The target is Protein C10 from Lygus hesperus.

Target sequence: MMSDPSIFTPETARAALNAILEALEQEDNAVKINEAKVGAGNDMLKVMQYVFPLIVQVEMDVIKKFGFTDTREGIIQFTQLIVSLEKEDDIVADLHSQVRGYYLPPVTISNDMGL

Starting nanobody, numbered sequentially along the chain: QVQLQESGGGLVQAGGSLTLSCAVSGLELYYYDIGWFRQAPGKEREFVAAIMTLPDFAYYTDSVKGRFTISRDNAKNTVFLQMNSLKPEDTAVYYCAAGLFFDGETIVKPGKYDYWGQGTQVTVSS

Modelled complex:
Amino acid sequence: MMSDPSIFTPETARAALNAILEALEQEDNAVKINEAKVGAGNDMLKVMQYVFPLIVQVEMDVIKKFGFTDTREGIIQFTQLIVSLEKEDDIVADLHSQVRGYYLPPVTISNDMGL
Amino acid sequence: QVQLQESGGGLVQAGGSLTLSCAVSGLELYYYDIGWFRQAPGKEREFVAAIMTLPDFAYYTDSVKGRFTISRDNAKNTVFLQMNSLKPEDTAVYYCAAGLFFDGETIVKPGKYDYWGQGTQVTVSS
């Protein structure tokens, strides 16, 4: 059965994504994430092995408070709802992009000013 | 009943291109990670590329980086492997596989995938 606190709205999605970003910025999490990033360097397999699990753990801890299970299935269900809502809400899309920025490389770097 | 069906293999000259397809039925592609593996005669099956759902990320073995591109079309429930600048060393049977993972160590290991296609032959002549 899908976890659903009756309705998952753009407002609830914004709240959940902001809570995730705030949790990622907490000192304890930020230190662990930075140490993992330093250890992984530019090796994307190591990023997926050491950095991404830390991010997912934070996401699972937060979304549990929004009625999702703290499992792969729960995080995928949450993400599926976010992806659906970002089609109708640009703030949801922006917040989701910020969360993904913790583990995904920049999309384009060759044409950016300031490289 | 989950089925993965590869297509698009064939004979091509070195420097040429092929597009492989992996059509998936019996599961929703969005929930799964898909890997491509290949096996040359007398060799162990080896990792080529994977596309993950969580995160939405593609990873390639070093020997194919810059030449191969993995992509997915969730509406068609299909994963693609675009192979450019093919070399005789790329000659193999190519398999797609599906699994559920959190990390990169698991995506390169064939034994961790739950479902497999039957394979499609790619032959690159000099």

Every structure and binding effect we discuss is computed, not measured.

## Design 1

With the binder replacements Y31W, L54V and F101Y, predicted association deteriorates sharply. In the parent, here the starting nanobody, Y31 in CDR1 touches target I76, L54 in CDR2 meets target F52, I75 and I76, and F101 in CDR3 makes a backbone hydrogen bond to target R72. The variant has no reliable pose, so contacts cannot explain the loss. We keep the parent.

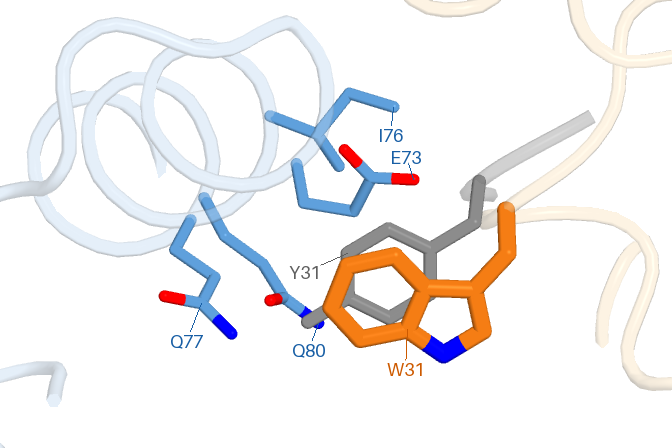
Y31W near target E73, I76, Q77 and Q80, with the old side chain gray, the new one orange and target residues blue. Here and below, any dashes link polar atoms that lie close in one sampled model; the discussion ignores those that don't recur across predictions.

## Design 2

For Y31E and P55A, the predicted change in binding is an increase. Position 31 trades packing on target I76 for a backbone hydrogen bond to R72. Alanine keeps proline's contacts with target M48, F52 and Y103. Binder M52 now reaches target F52, and binder L54 bonds through the backbone to target R100, perhaps because the loop is freer without proline. This becomes the parent.

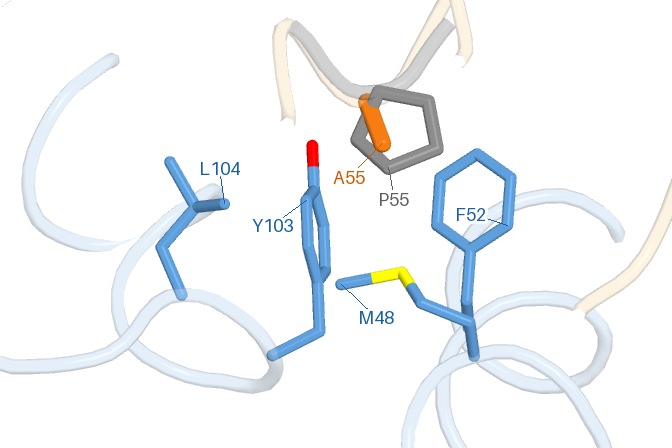
P55A beside target M48, F52, Y103 and L104.

## Design 3

Given F57Y, G104T and E105V, the binder is expected to bind less strongly. In CDR3, threonine adds a hydrogen bond to the target's Q49 backbone, and valine touches Q49 as glutamate did. In CDR2, tyrosine gains target P105 but leaves M48, which binder Y59 picks up. That rearrangement may outweigh the new bond. The parent stays.

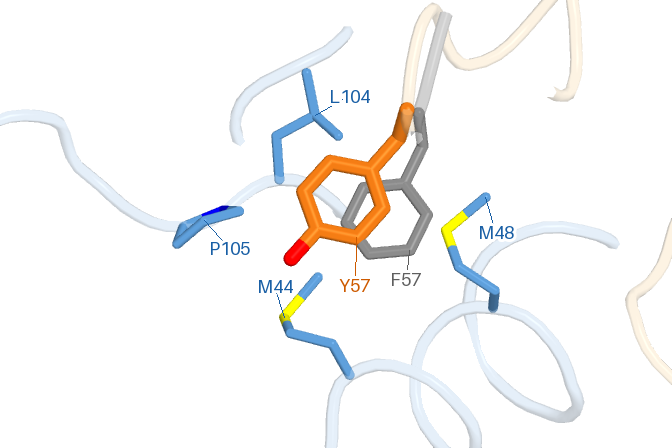
F57Y with target M44, M48, L104 and P105.

## Design 4

With Y30N, L100D and F101I, modelled association improves. The pose shifts, and D100 forms a salt bridge with target R72, where leucine only packed, while binder D33 loses its own bridge. I101 settles against target I76, which N30 now only grazes. Pairing acid with arginine and isoleucine with isoleucine makes chemical sense, though we cannot divide the credit. All three carry forward.

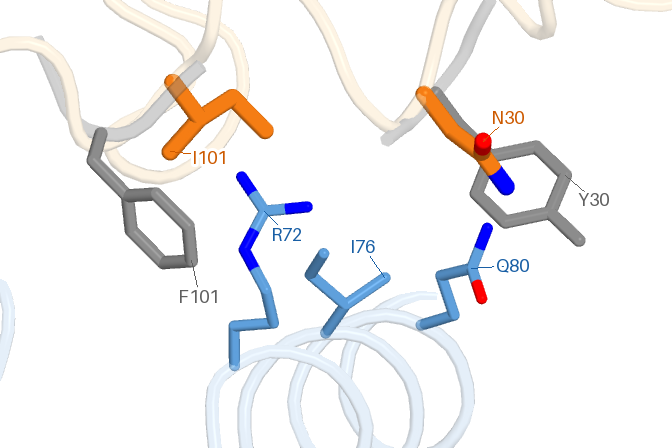
Y30N and F101I near target R72, I76 and Q80.

## Design 5

For M52I, F57Y and E105V, the computed effect is a decrease in binding. Isoleucine preserves methionine's contacts with target M48 and F52, and valine gains one with Q49. But Y57 again gives up target M48 for P105, a possible cost shared with design 3. We discard this set.

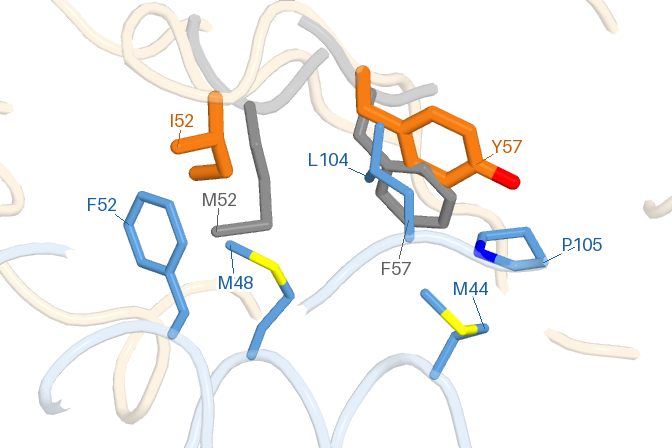
F57Y and M52I among target M44, M48, F52, L104 and P105.

## Design 6

If we introduce Y59R, F102W and G104S, the binder is predicted to bind far less strongly. Tryptophan reaches target M60, and serine bonds to the target's Q49 backbone. However, arginine at 59 loses target M44, and neighboring CDR2 residues lose target T79, Y103 and L104. Charge beside a nonpolar patch, or extra bulk at 102, may unseat that loop. The parent stands.

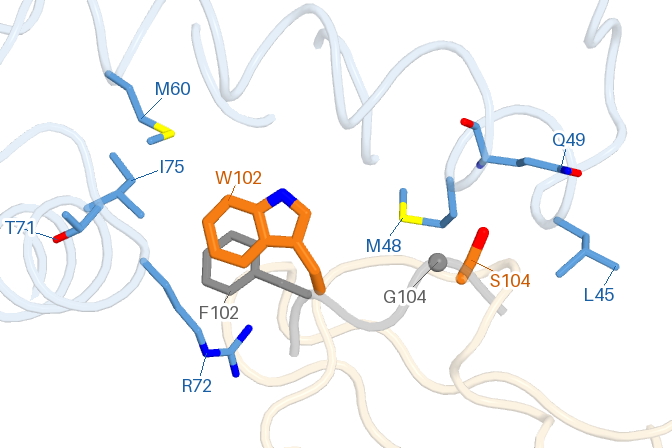
F102W and G104S near target M48, Q49, M60 and R72.

## Design 7

With Y59F, F102Y and V108I, predicted association deteriorates. F59 adds target M48 to its contacts with M44 and L45, Y102 stays against target R72, and I108 stays against target L45. The contacts, which if anything grow, do not explain the result. None of these is kept.

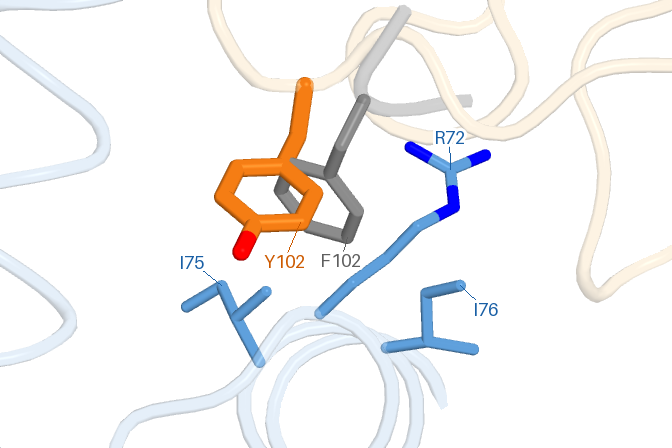
F102Y beside target R72, I75 and I76.

## Design 8

For G104T, E105V and T106G, the predicted change is an increase in binding. This CDR3 stretch hardly engages the target in the parent. Now T104 bonds to the target's Q49 backbone and nestles against Q49 and P53, while V105 adds a backbone hydrogen bond to Q49. G106 has no lasting contact, but may let the loop bend into place. Design 3 shares two of these replacements, so context seems to matter. This is our new parent.

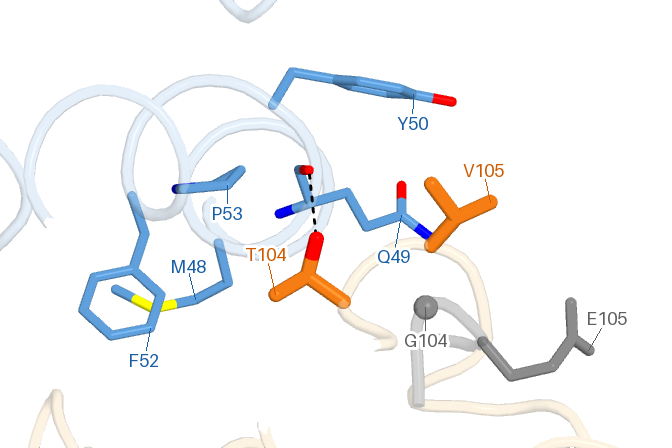
G104T and E105V near target M48, Q49, F52 and P53.

## Design 9

Edited by M52I, F57Y and K109R, the binder is expected to bind more strongly. I52 touches target F52 as well as M48, while position 109 remains out of contact. Notice that Y57 now keeps all of phenylalanine's partners: target M44, M48 and L104. Holding M48 may be what distinguishes this from designs 3 and 5. We carry all three forward.

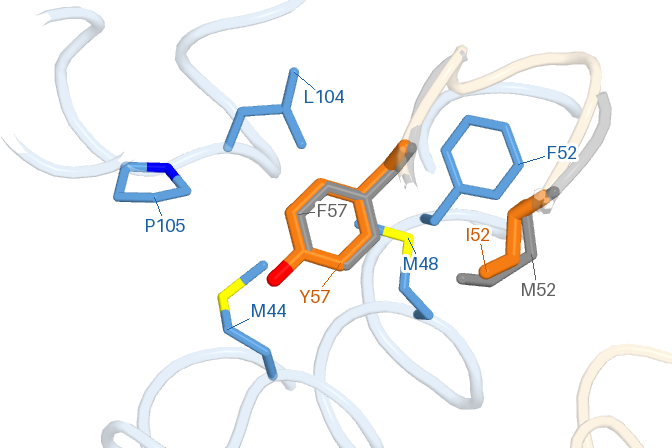
F57Y and M52I with target M44, M48, F52 and L104.

## Design 10

With I52L and I101G, modelled association deteriorates greatly. Leucine keeps target M48 but loses F52, and glycine has no side chain to lay against target I76. Glycine may also leave this part of CDR3 too flexible. The parent remains.

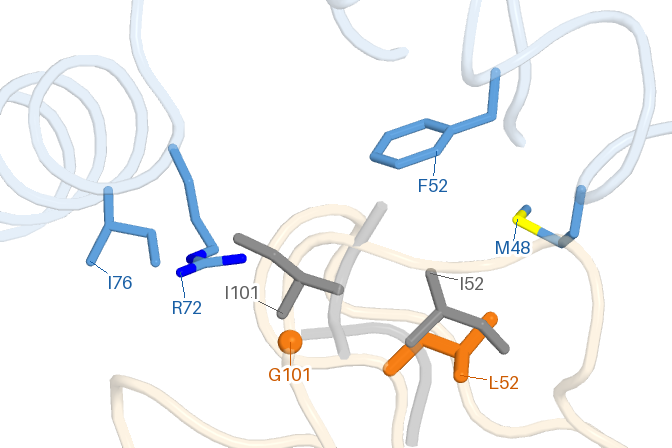
I52L and I101G near target M48, F52, R72 and I76.

## Design 11

For Y32S, I52L and Y57S, the computed effect is a large decrease in binding. No trustworthy pose emerges, so we can only speculate. Serine is too small to cover target M44, M48 and L104 as Y57 does. Binder Y32 has no stable target contact, but could support the loops. We keep the parent.

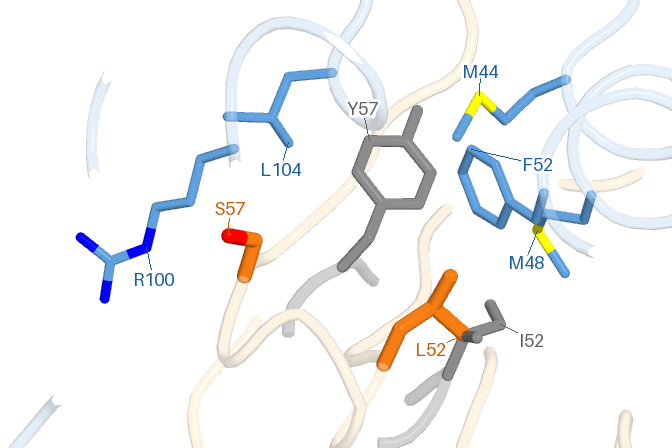
Y57S and I52L with target M44, M48, F52 and L104.

## Design 12

With F102L, I107L and D114L in CDR3, the binder is predicted to bind about as strongly. L102 keeps target R72 but releases M60 and I75, L107 keeps target L45 but releases M48, and position 114 stays out of contact. Binder T104 moves its hydrogen bond from the target's Q49 backbone to that of M48, which may preserve the loop's hold. The parent is unchanged.

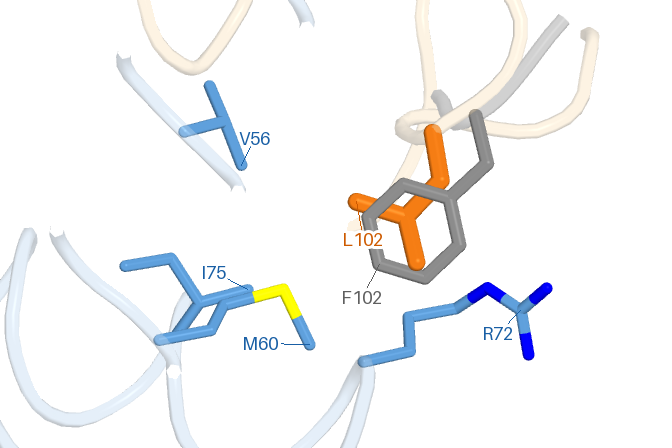
F102L beside target V56, M60, R72 and I75.

## Design 13

With L29I, N30S and I52L, predicted association holds. Position 29 makes no contact either way, serine gives up the hydrogen bond to target Q80, and L52 again loses target F52. Those contacts look dispensable here, which points toward I101G as the larger problem in design 10. The parent stays.

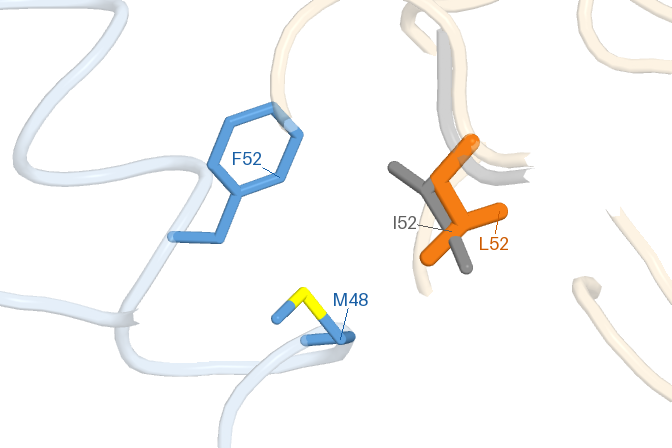
I52L next to target M48 and F52.

## Design 14

For F102L and D114L, the computed change in binding is essentially none. As in design 12, L102 retains only target R72, position 114 touches nothing, and binder T104 shifts toward target M48 and F52. The two designs differ only by I107L, so that replacement appears roughly neutral. We retain the parent.

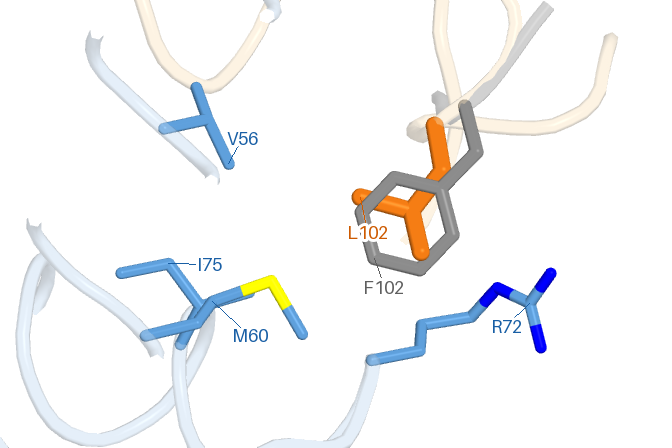
F102L with target V56, M60, R72 and I75.

## Design 15

If CDR2 receives L54M, D56E and Y57F, the binder is expected to bind much less strongly. Methionine gains target R72 but leaves V56 and I76. The longer acid at 56 turns to target T79, Q80 and V83, abandoning the backbone bond to R100, and F57 loses target M48. Earlier parents tolerate F57, so I suspect the reshaping at 54 and 56. We drop this set.

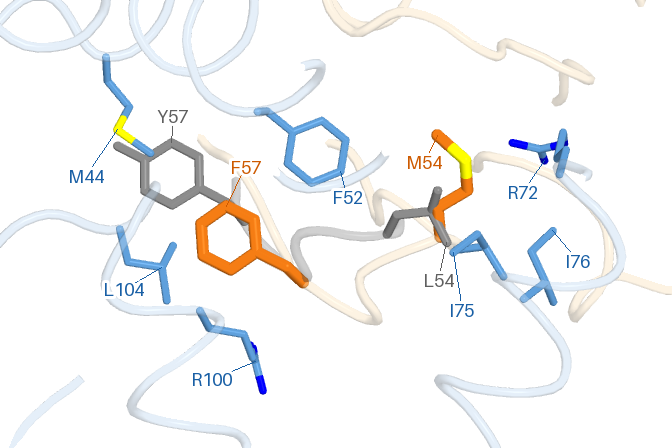
L54M and Y57F among target M44, F52, R72, I75, I76 and L104.

## Design 16

With Y32E, D100W and F102K, modelled association deteriorates sharply. Tryptophan lies against target R72 but cannot replace the salt bridge, and E32 only brushes that arginine. Lysine loses all of F102's contacts, plausibly because a positive charge suits neither target R72 nor the nonpolar M60 and I75. The parent stands.

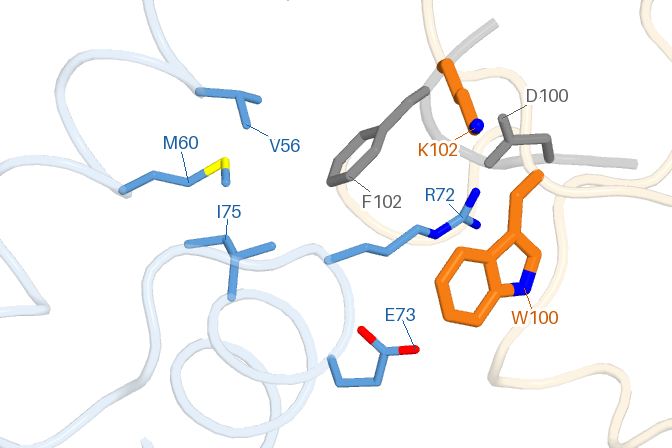
F102K and D100W near target V56, M60, R72 and I75.

## Design 17

For Y32G, D100I and T104D, the predicted change is a large decrease in binding. The pose shifts, and none of the new residues holds the target. The salt bridge from 100 to target R72 disappears, as does the grip of 104 and 105 on target Q49. Binder E31 bridges to R72 instead, apparently without compensating. We keep the parent.

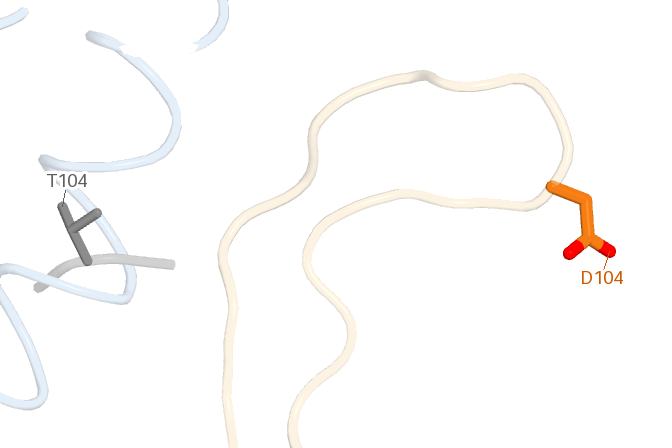
T104D, with the old binder laid onto the new pose and no target residue close enough to draw.

## Design 18

Given I101P, F102L and P110A, the binder is predicted to bind about as strongly. Proline only grazes target R72 and I76, L102 keeps only target R72, and position 110 remains out of contact. Since reduced packing on I76 is tolerated here, glycine's flexibility may matter more in design 10 than its lost contact. The parent stays.

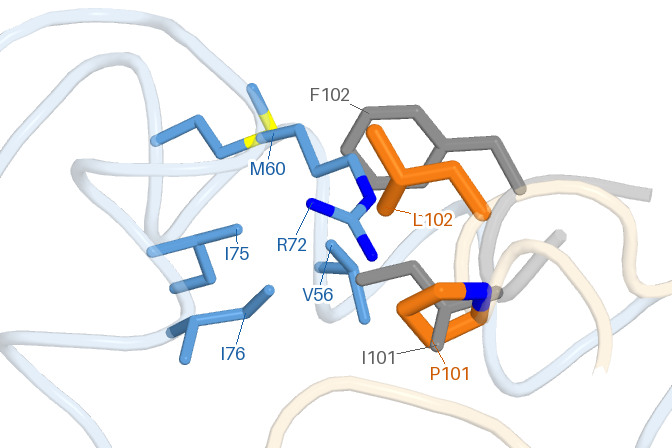
F102L and I101P near target V56, M60, R72, I75 and I76.

## What this target wants

The best overall is design 9, predicted to bind far better than the start. It carries Y30N, Y31E, M52I, P55A, F57Y, L100D, F101I, G104T, E105V, T106G and K109R.

Final sequence: QVQLQESGGGLVQAGGSLTLSCAVSGLELNEYDIGWFRQAPGKEREFVAAIITLADYAYYTDSVKGRFTISRDNAKNTVFLQMNSLKPEDTAVYYCAAGDIFDTVGIVRPGKYDYWGQGTQVTVSS

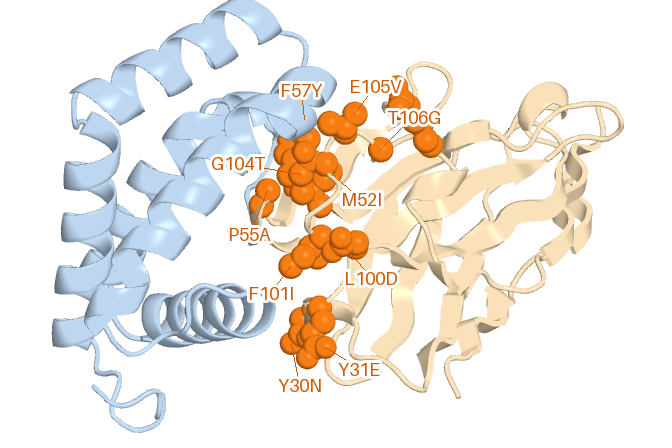
The final complex, target pale blue and binder pale orange, with side chains that differ from the start as orange spheres.

The predictions favor nonpolar coverage of the target's helices, supported by a few polar anchors. In CDR2, that means an aliphatic residue at 52, leucine at 54 across target F52, V56, I75 and I76, and alanine at 55, with backbone bonds from 55 and 56 to target R100. An aromatic ring at 57 does best when it keeps target M48. Binder Y59, I107 and V108 cover target L45.

In CDR3, they favor aspartate at 100 opposite target R72, isoleucine or proline at 101, and phenylalanine or leucine at 102. Threonine, valine and glycine at 104 to 106 together bring hydrogen bonds to target Q49.

They disfavor sets that remove the acid at 100, put glycine at 101, shrink 57, alter 54 or 32, or add charge at 59, 102 or 104. These replacements all arrive in groups, so each one's individual role remains an inference.